Biochemist: The target is a bacterial RNA polymerase sigma factor, possibly just one domain of it: DDLTLQEALNGFLGMLGEEKRNIFLRRYWYLDSVAEIAKRFGVSQSKVKTTLFRIRKQLREYLRKEGYTV

The starting nanobody is: QVQLVESGGGLVQAGGSLRLSCAVSGRSISTFYVGWFRQAPGKEREFVATIIGSSGITLYADSVKGRFTISRDTAKNMVFLQMNSLKIEDTALYYCAVGLLVLRRAAYLDDAYDYWGQGTQVTVSS

A model of the two together, with the target as the first chain:
């Protein structure tokens, strides 16, 4: 269900550590480039990319535990 | 797991039309964002169009609005891109992609999509 998935996403974001959540939101909500995020957080662009990849992997694992086929 | 296979690319004269298809297996497209991206040689991959599985809402890059139409057949788990009034600038490798939980506002970003096809080449000649 789309509504249930959006609620699950909100729950997942609430469980992330502050830095990971902020990086996710900068990329996907505020639409910052990887370079802009790297500058903002004082980390390499590679670190930003790796962090976003790990967050998406964690999201898939979270959704699987919540009963979604992902 | 999730596999995407694009088809329908080819060589076409400017002003012509092509219809791209994307067959998705392993997951239903009705609950995901399914989009088309393209990459021309030497350029970064850019957003073309997406369809939101739950609502059927479509989003388009400004450069293709009015010329391209994204559609779907949920029973066959397929997404289509009808490309009309093709321009030389539309020449690119076209990719189909699925985003499991893409925020609507982020649907334009290629790193919001988790599964990608290998692409189908579209070449527009004058």
């Amino acid at each position: 269900d789309d509504l249930t998935l959006q609620e699950a996403l909100n729950g997942f974001l609430g469980m992330l550590g502050e830095e990971k959540r902020n990086i996710f939101l900068r990329r996907y909500w505020y639409l910052d480039s990887v370079a802009e995020i790297a500058k903002r957080f004082g980390v390499s662009q590679s670190k930003v990319k790796t962090t976003l990849f790990r967050i998406r992997k964690q999201l898939r694992e979270y959704l699987r535990k919540e009963g979604y086929t992902v | 797991q999730v596999q995407l296979v694009e088809s329908g690319g080819g060589l076409v004269q400017a002003g012509g039309s092509l219809r791209l298809s994307c067959a998705v297996s392993g997951r239903s497209i009705s609950t995901f964002y399914v989009g088309w991206f393209r990459q021309a040689p030497g350029k970064e991959r850019e957003f073309v169009a997406t369809i939101i599985g739950s609502s059927g809402i479509t989003l388009y890059a400004d450069s293709v609005k009015g010329r391209f139409t994204i559609s779907r057949d949920t029973a066959k788990n397929m997404v289509f891109l009808q490309m009309n009034s093709l321009k030389i600038e539309d020449t690119a490798l076209y990719y189909c992609a699925v985003g499991l939980l893409v925020l609507r506002r982020a649907a334009y970003l290629d790193d919001a999509y988790d599964y990608w096809g290998q692409g189908t080449q579209v070449t527009v000649s004058s």

Structural biologist: Every structure here is predicted, and every effect comes from a model's score for that interface, not from measurement.

Biochemist: Numbering sequentially along each chain, what do S to D at position 54 and R to Y at position 105 do?

Structural biologist: Predicted binding is improved, and this mutant becomes the parent sequence. Position 54, in CDR2, loses its hydrogen bond to target D2. In CDR3, R105 packs on target W29 and hydrogen-bonds to its backbone, whereas tyrosine only brushes Y28, W29 and L31. Binder L100 and L103 gain packing, while L109 and D111 lose some. Better-seated leucines may explain the gain, but neither swap can be credited alone.

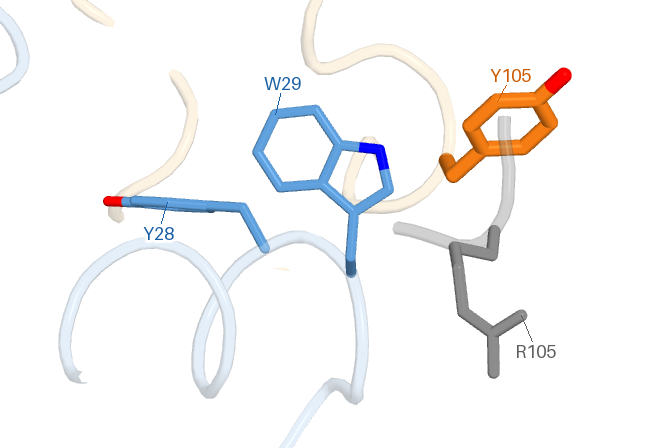
R to Y at position 105 near target Y28 and W29, with the old side chain gray, the new one orange and target residues blue. Only one of the repeated predictions is pictured each time, with dashes for its possible hydrogen bonds; only those that persist from model to model count as bonds in the text.

Biochemist: What about Y to M at position 33 with D to S at position 54?

Structural biologist: The modelled interaction gets much weaker, with no reliable pose. Neither parent residue holds a steady target contact. Since serine 54 is tolerated in the starting design, I suspect Y33 supports the binder's loops, though that swap isn't isolated.

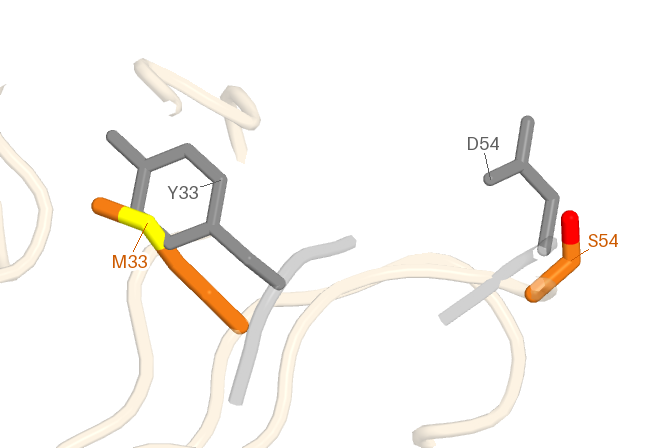
Y to M at position 33 and D to S at position 54, with no target residue close enough to draw.

Biochemist: And F to L at position 32, in CDR1?

Structural biologist: Predicted affinity decreases sharply, and the model cannot place the binder confidently. F32 has no steady target contact in this parent, so contacts don't explain the loss.

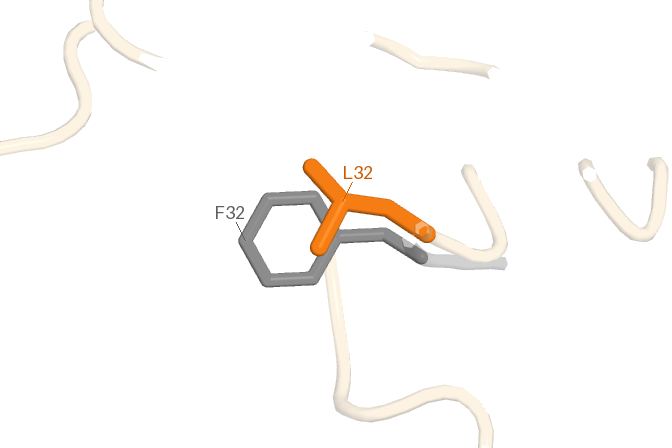
F to L at position 32, with no target residue within drawing range.

Biochemist: How does L to I at position 103 fare?

Structural biologist: It is inferior by the score, and its pose is uncertain. This CDR3 leucine nestles against target F24, Y28, W29 and R56. Isoleucine is equally greasy but branches nearer the backbone, which probably fits that aromatic pocket less well.

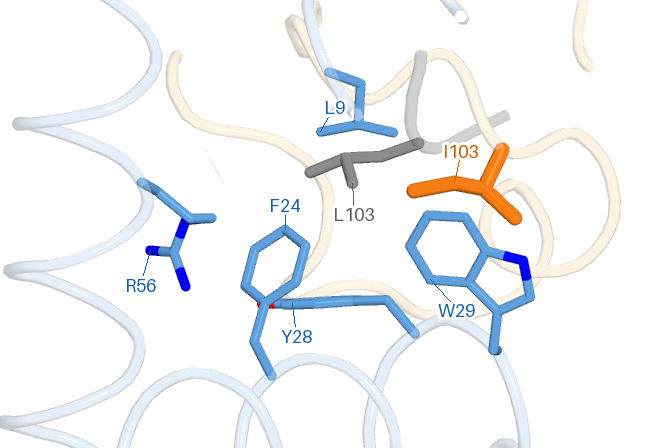
L to I at position 103 among target L9, F24, Y28, W29 and R56.

Biochemist: Next door, R to M at position 104?

Structural biologist: Predicted binding is greatly reduced, and no convincing complex emerges. R104 has no lasting partner on the target. Methionine keeps much of the length but drops the charge, which may matter indirectly.

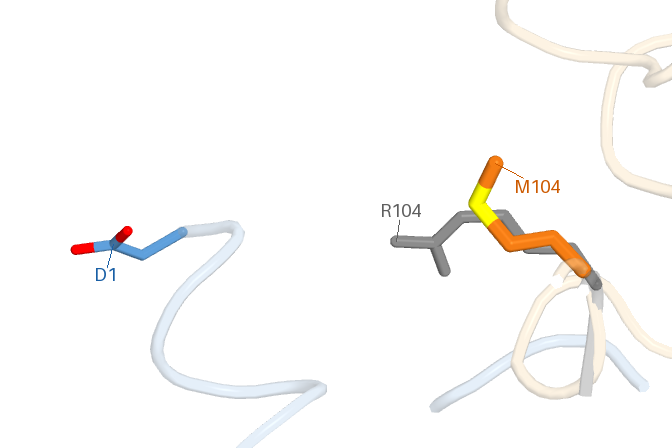
R to M at position 104 near target D1.

Biochemist: And R to T at position 104?

Structural biologist: Again the modelled interaction is far weaker, with no dependable pose. Both neutral replacements fare badly, so arginine may shape the loop or offer longer-range attraction, though the contacts establish neither.

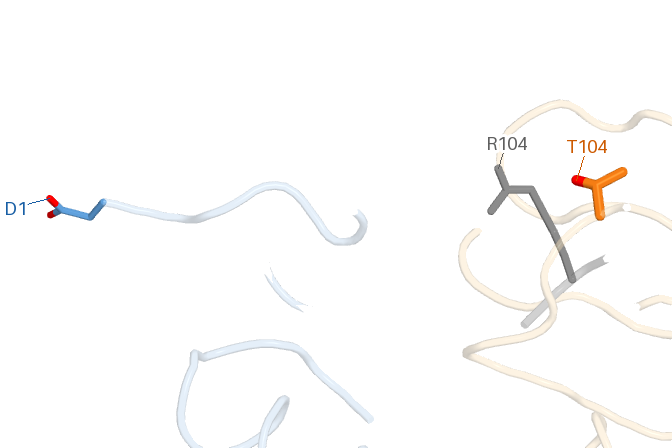
R to T at position 104 near target D1.

Biochemist: What happens with D to Y at position 111?

Structural biologist: Predicted affinity falls steeply, leaving the docking unresolved. This CDR3 aspartate forms a salt bridge with target R27 and hydrogen bonds involving backbone with Y28 and R56. A bulky, neutral ring cannot replace the charge pair and may crowd the site.

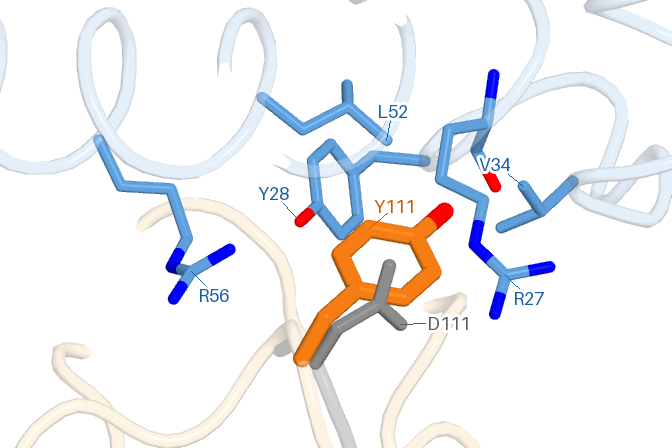
D to Y at position 111 with target R27, Y28, V34, L52 and R56.

Biochemist: Y to S at position 113?

Structural biologist: That mutant is far inferior by the score and has no trustworthy pose. Y113 only grazes target R56, so its ring may serve mainly to brace CDR3, which little serine could not do.

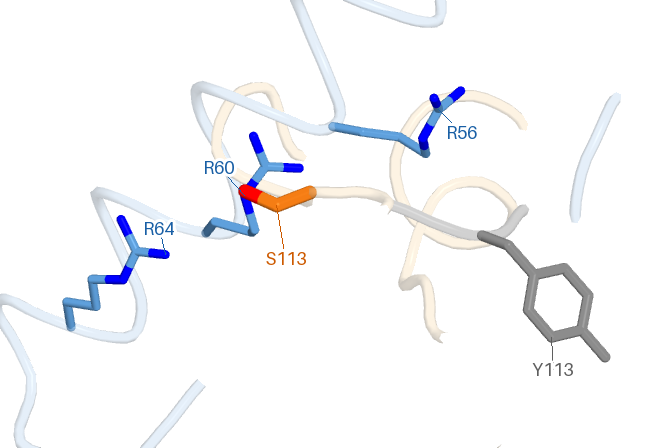
Y to S at position 113 near target R56, R60 and R64.

Biochemist: Take G to S at position 26 together with Y to H at position 108.

Structural biologist: The modelled interaction gets stronger, and both swaps enter the parent sequence. In CDR1, serine lightly touches target T69, where glycine has no steady contact. In CDR3, histidine keeps tyrosine's packing on target L31. Binder F32 now meets target V70, and binder R27 no longer sits close to the like-charged target R64. A repositioned CDR1 could be the benefit, but the swaps' shares can't be separated.

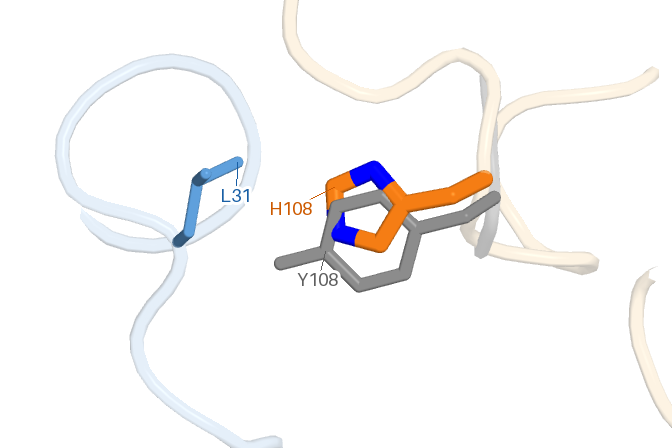
Y to H at position 108 beside target L31.

Biochemist: What of Y to T at position 113 plus Y to W at position 115?

Structural biologist: Predicted binding drops greatly, with no settled pose. Besides Y113's light touch on target R56, the parent has Y115 lying against target R60 and hydrogen-bonding to R64. Tryptophan is larger and lacks that hydroxyl, while threonine removes the ring at 113. Either could be responsible.

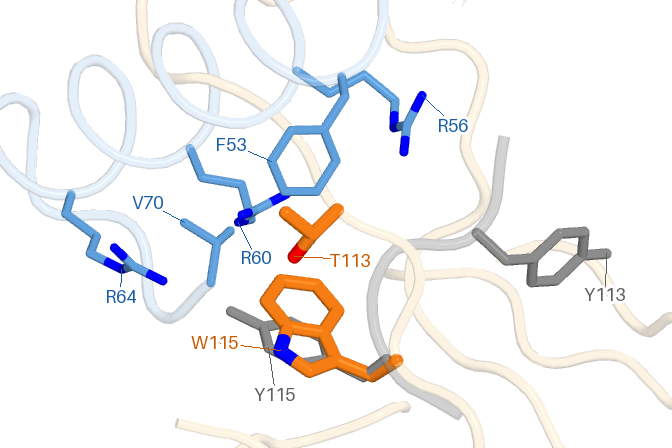
Y to T at position 113 and Y to W at position 115, with target F53, R56, R60, R64 and V70.

Biochemist: In CDR1, S to T at position 28?

Structural biologist: Predicted affinity increases, so threonine is kept. Serine has no steady contact, while threonine just reaches target T69. Its extra methyl may add a little packing or steady the loop, though so faint a contact is a thin explanation.

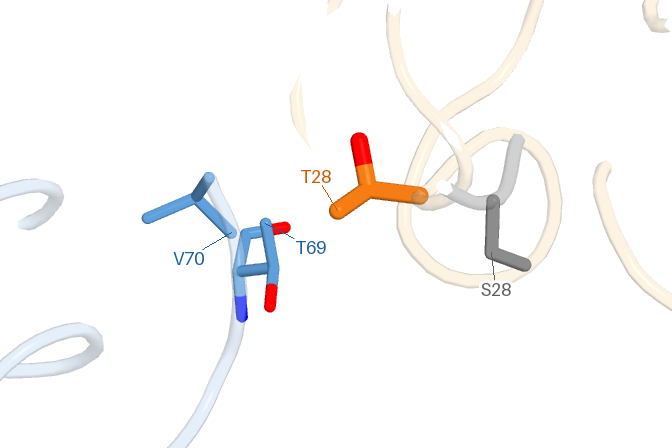
S to T at position 28 near target T69 and V70.

Biochemist: And T to I at position 31?

Structural biologist: This mutant is superior by the score and becomes the parent sequence. Threonine hydrogen-bonds to the backbone of target T69; isoleucine instead packs against target L5 and Y68. Binder L100 also trades contact with target R60 for L63. Covering nonpolar surface here seems worth more than the hydrogen bond.

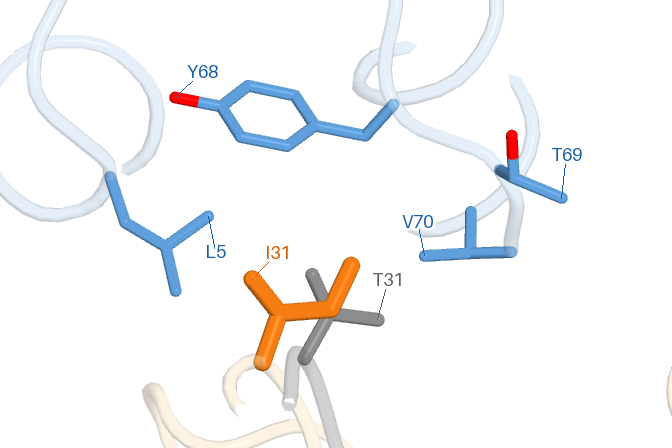
T to I at position 31 among target L5, Y68, T69 and V70.

Biochemist: How about A to F at position 106?

Structural biologist: The modelled interaction weakens greatly, and the binder's placement becomes unreliable. This CDR3 alanine already rests on target Y28, so there is probably no room for a phenyl ring.

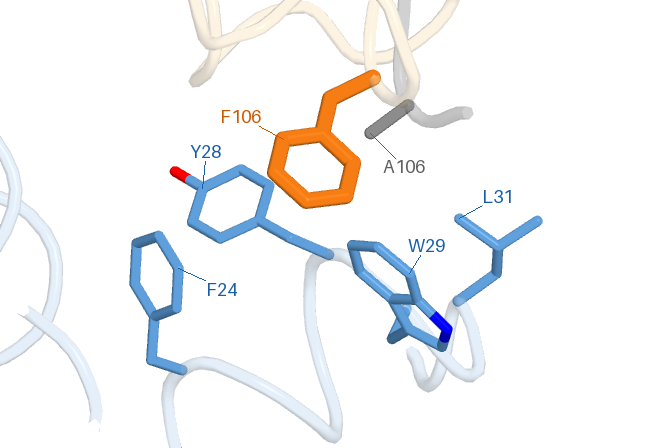
A to F at position 106 with target F24, Y28, W29 and L31.

Biochemist: Then I to V at position 31 with D to G at position 114?

Structural biologist: Predicted binding is much reduced, without a credible pose. Valine shortens the side chain reaching target L5 and Y68, and glycine removes D114's salt bridges to target R56 and R60. Losing the charge looks more serious, but the swaps aren't tested apart.

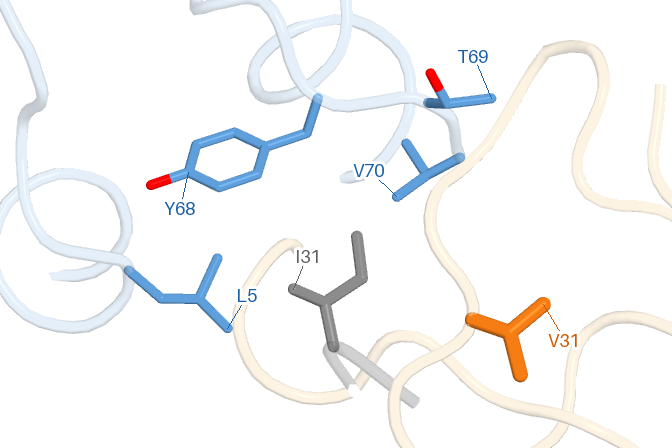
I to V at position 31 near target L5, Y68, T69 and V70.

Biochemist: What does Y to S at position 115 do?

Structural biologist: Predicted affinity decreases a great deal. The tyrosine packs on target R60 and hydrogen-bonds to R60, R64 and the backbone of V70. Serine holds none of these, presumably because its hydroxyl can't reach. Binder L109 picks up packing on target R27, which evidently doesn't compensate.

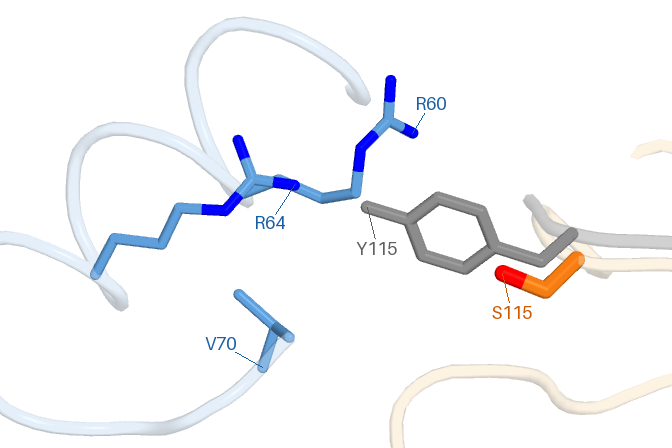
Y to S at position 115 with target R60, R64 and V70.

Biochemist: And F to D at position 32 alongside H to P at position 108?

Structural biologist: The modelled interaction gets weaker. Position 32 lets go of target V70, and 108 of target L31. Binder I31, L100 and Y105 also lose some packing, despite new contacts from S30, L100 and L109. Aspartate suits a nonpolar partner poorly, and proline may bend CDR3, but I can't divide the blame.

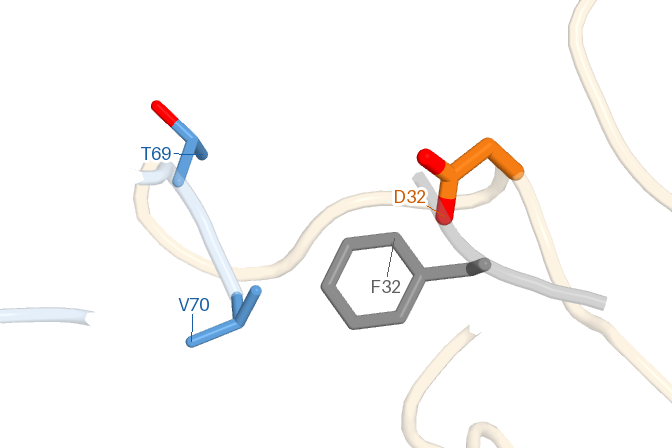
F to D at position 32 near target T69 and V70.

Biochemist: L to G at position 100?

Structural biologist: It is far inferior by the score, and the pose is left in doubt. This CDR3 leucine sits against target L59, L63 and V70. Glycine probably leaves that hydrophobic patch unfilled.

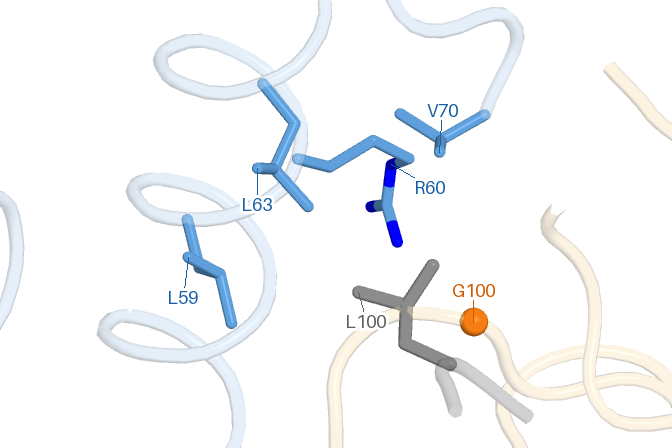
L to G at position 100 with target L59, R60, L63 and V70.

Biochemist: And L to D at position 100?

Structural biologist: Predicted binding is also strongly reduced, with no clear docking. Although target R60 is nearby, aspartate would put a charge against nonpolar side chains. Both results suggest this position needs hydrophobic bulk.

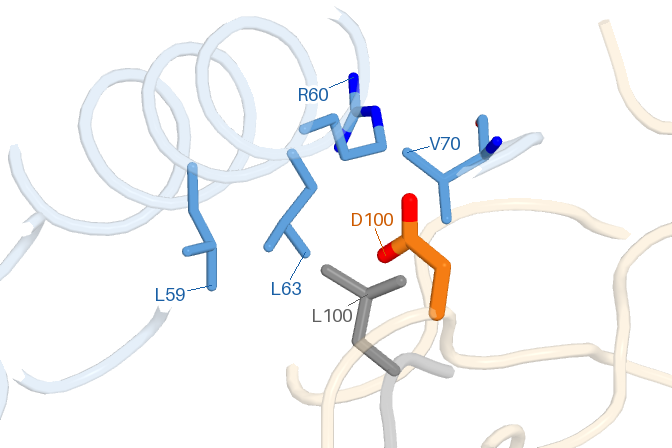
L to D at position 100 with target L59, R60, L63 and V70.

Biochemist: What about Y to F at position 113?

Structural biologist: Predicted binding is essentially unchanged, and the parent keeps tyrosine. Phenylalanine skims target R56 just as tyrosine does, though binder L101 loses contact with target L5. Set beside the serine mutant, this suggests the ring matters and the hydroxyl is dispensable.

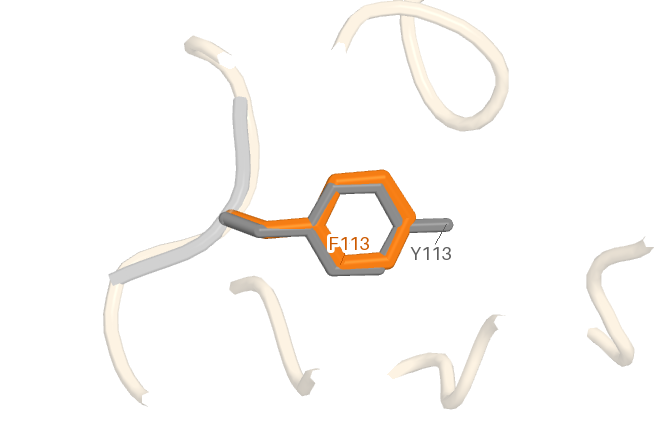
Y to F at position 113, with no target residue near enough to show.

Biochemist: Which design is best overall?

Structural biologist: The one carrying S26, T28, I31, D54, Y105 and H108. It is far superior to the start by the score, with a confidently predicted interface: QVQLVESGGGLVQAGGSLRLSCAVSSRTISIFYVGWFRQAPGKEREFVATIIGDSGITLYADSVKGRFTISRDTAKNMVFLQMNSLKIEDTALYYCAVGLLVLRYAAHLDDAYDYWGQGTQVTVSS

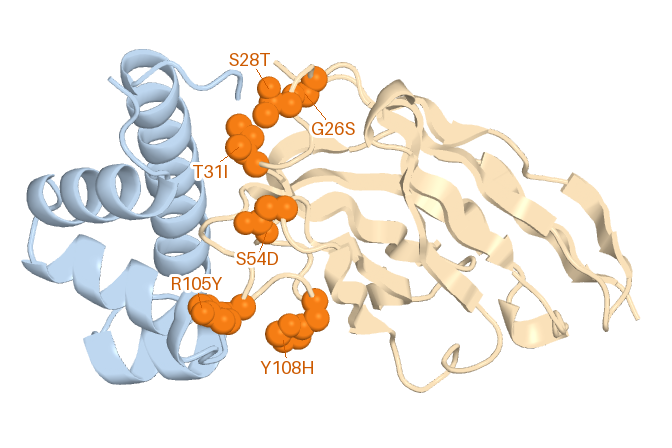
The final complex, with the target pale blue, the binder pale orange and side chains that differ from the start as orange spheres.

Biochemist: So what does this target want from a binder?

Structural biologist: The predictions favor a CDR3 that pairs hydrophobic packing with acidic anchors. Binder L100 covers target L59, L63 and V70, L101 and V102 meet target L5, and L103 fits among target F24, Y28 and W29. Binder D111 pairs with target R27, D114 with R56 and R60, and Y115 reaches R60 and R64. From CDR1, nonpolar I31 and F32 add packing on target L5, Y68 and V70.

They also favor keeping position 106 small, 113 aromatic and 104 arginine. Avoid glycine or an acid at 100, branching near the backbone at 103, removing the acidic anchors and shortening 115. And don't assume that a residue without target contacts is free to change.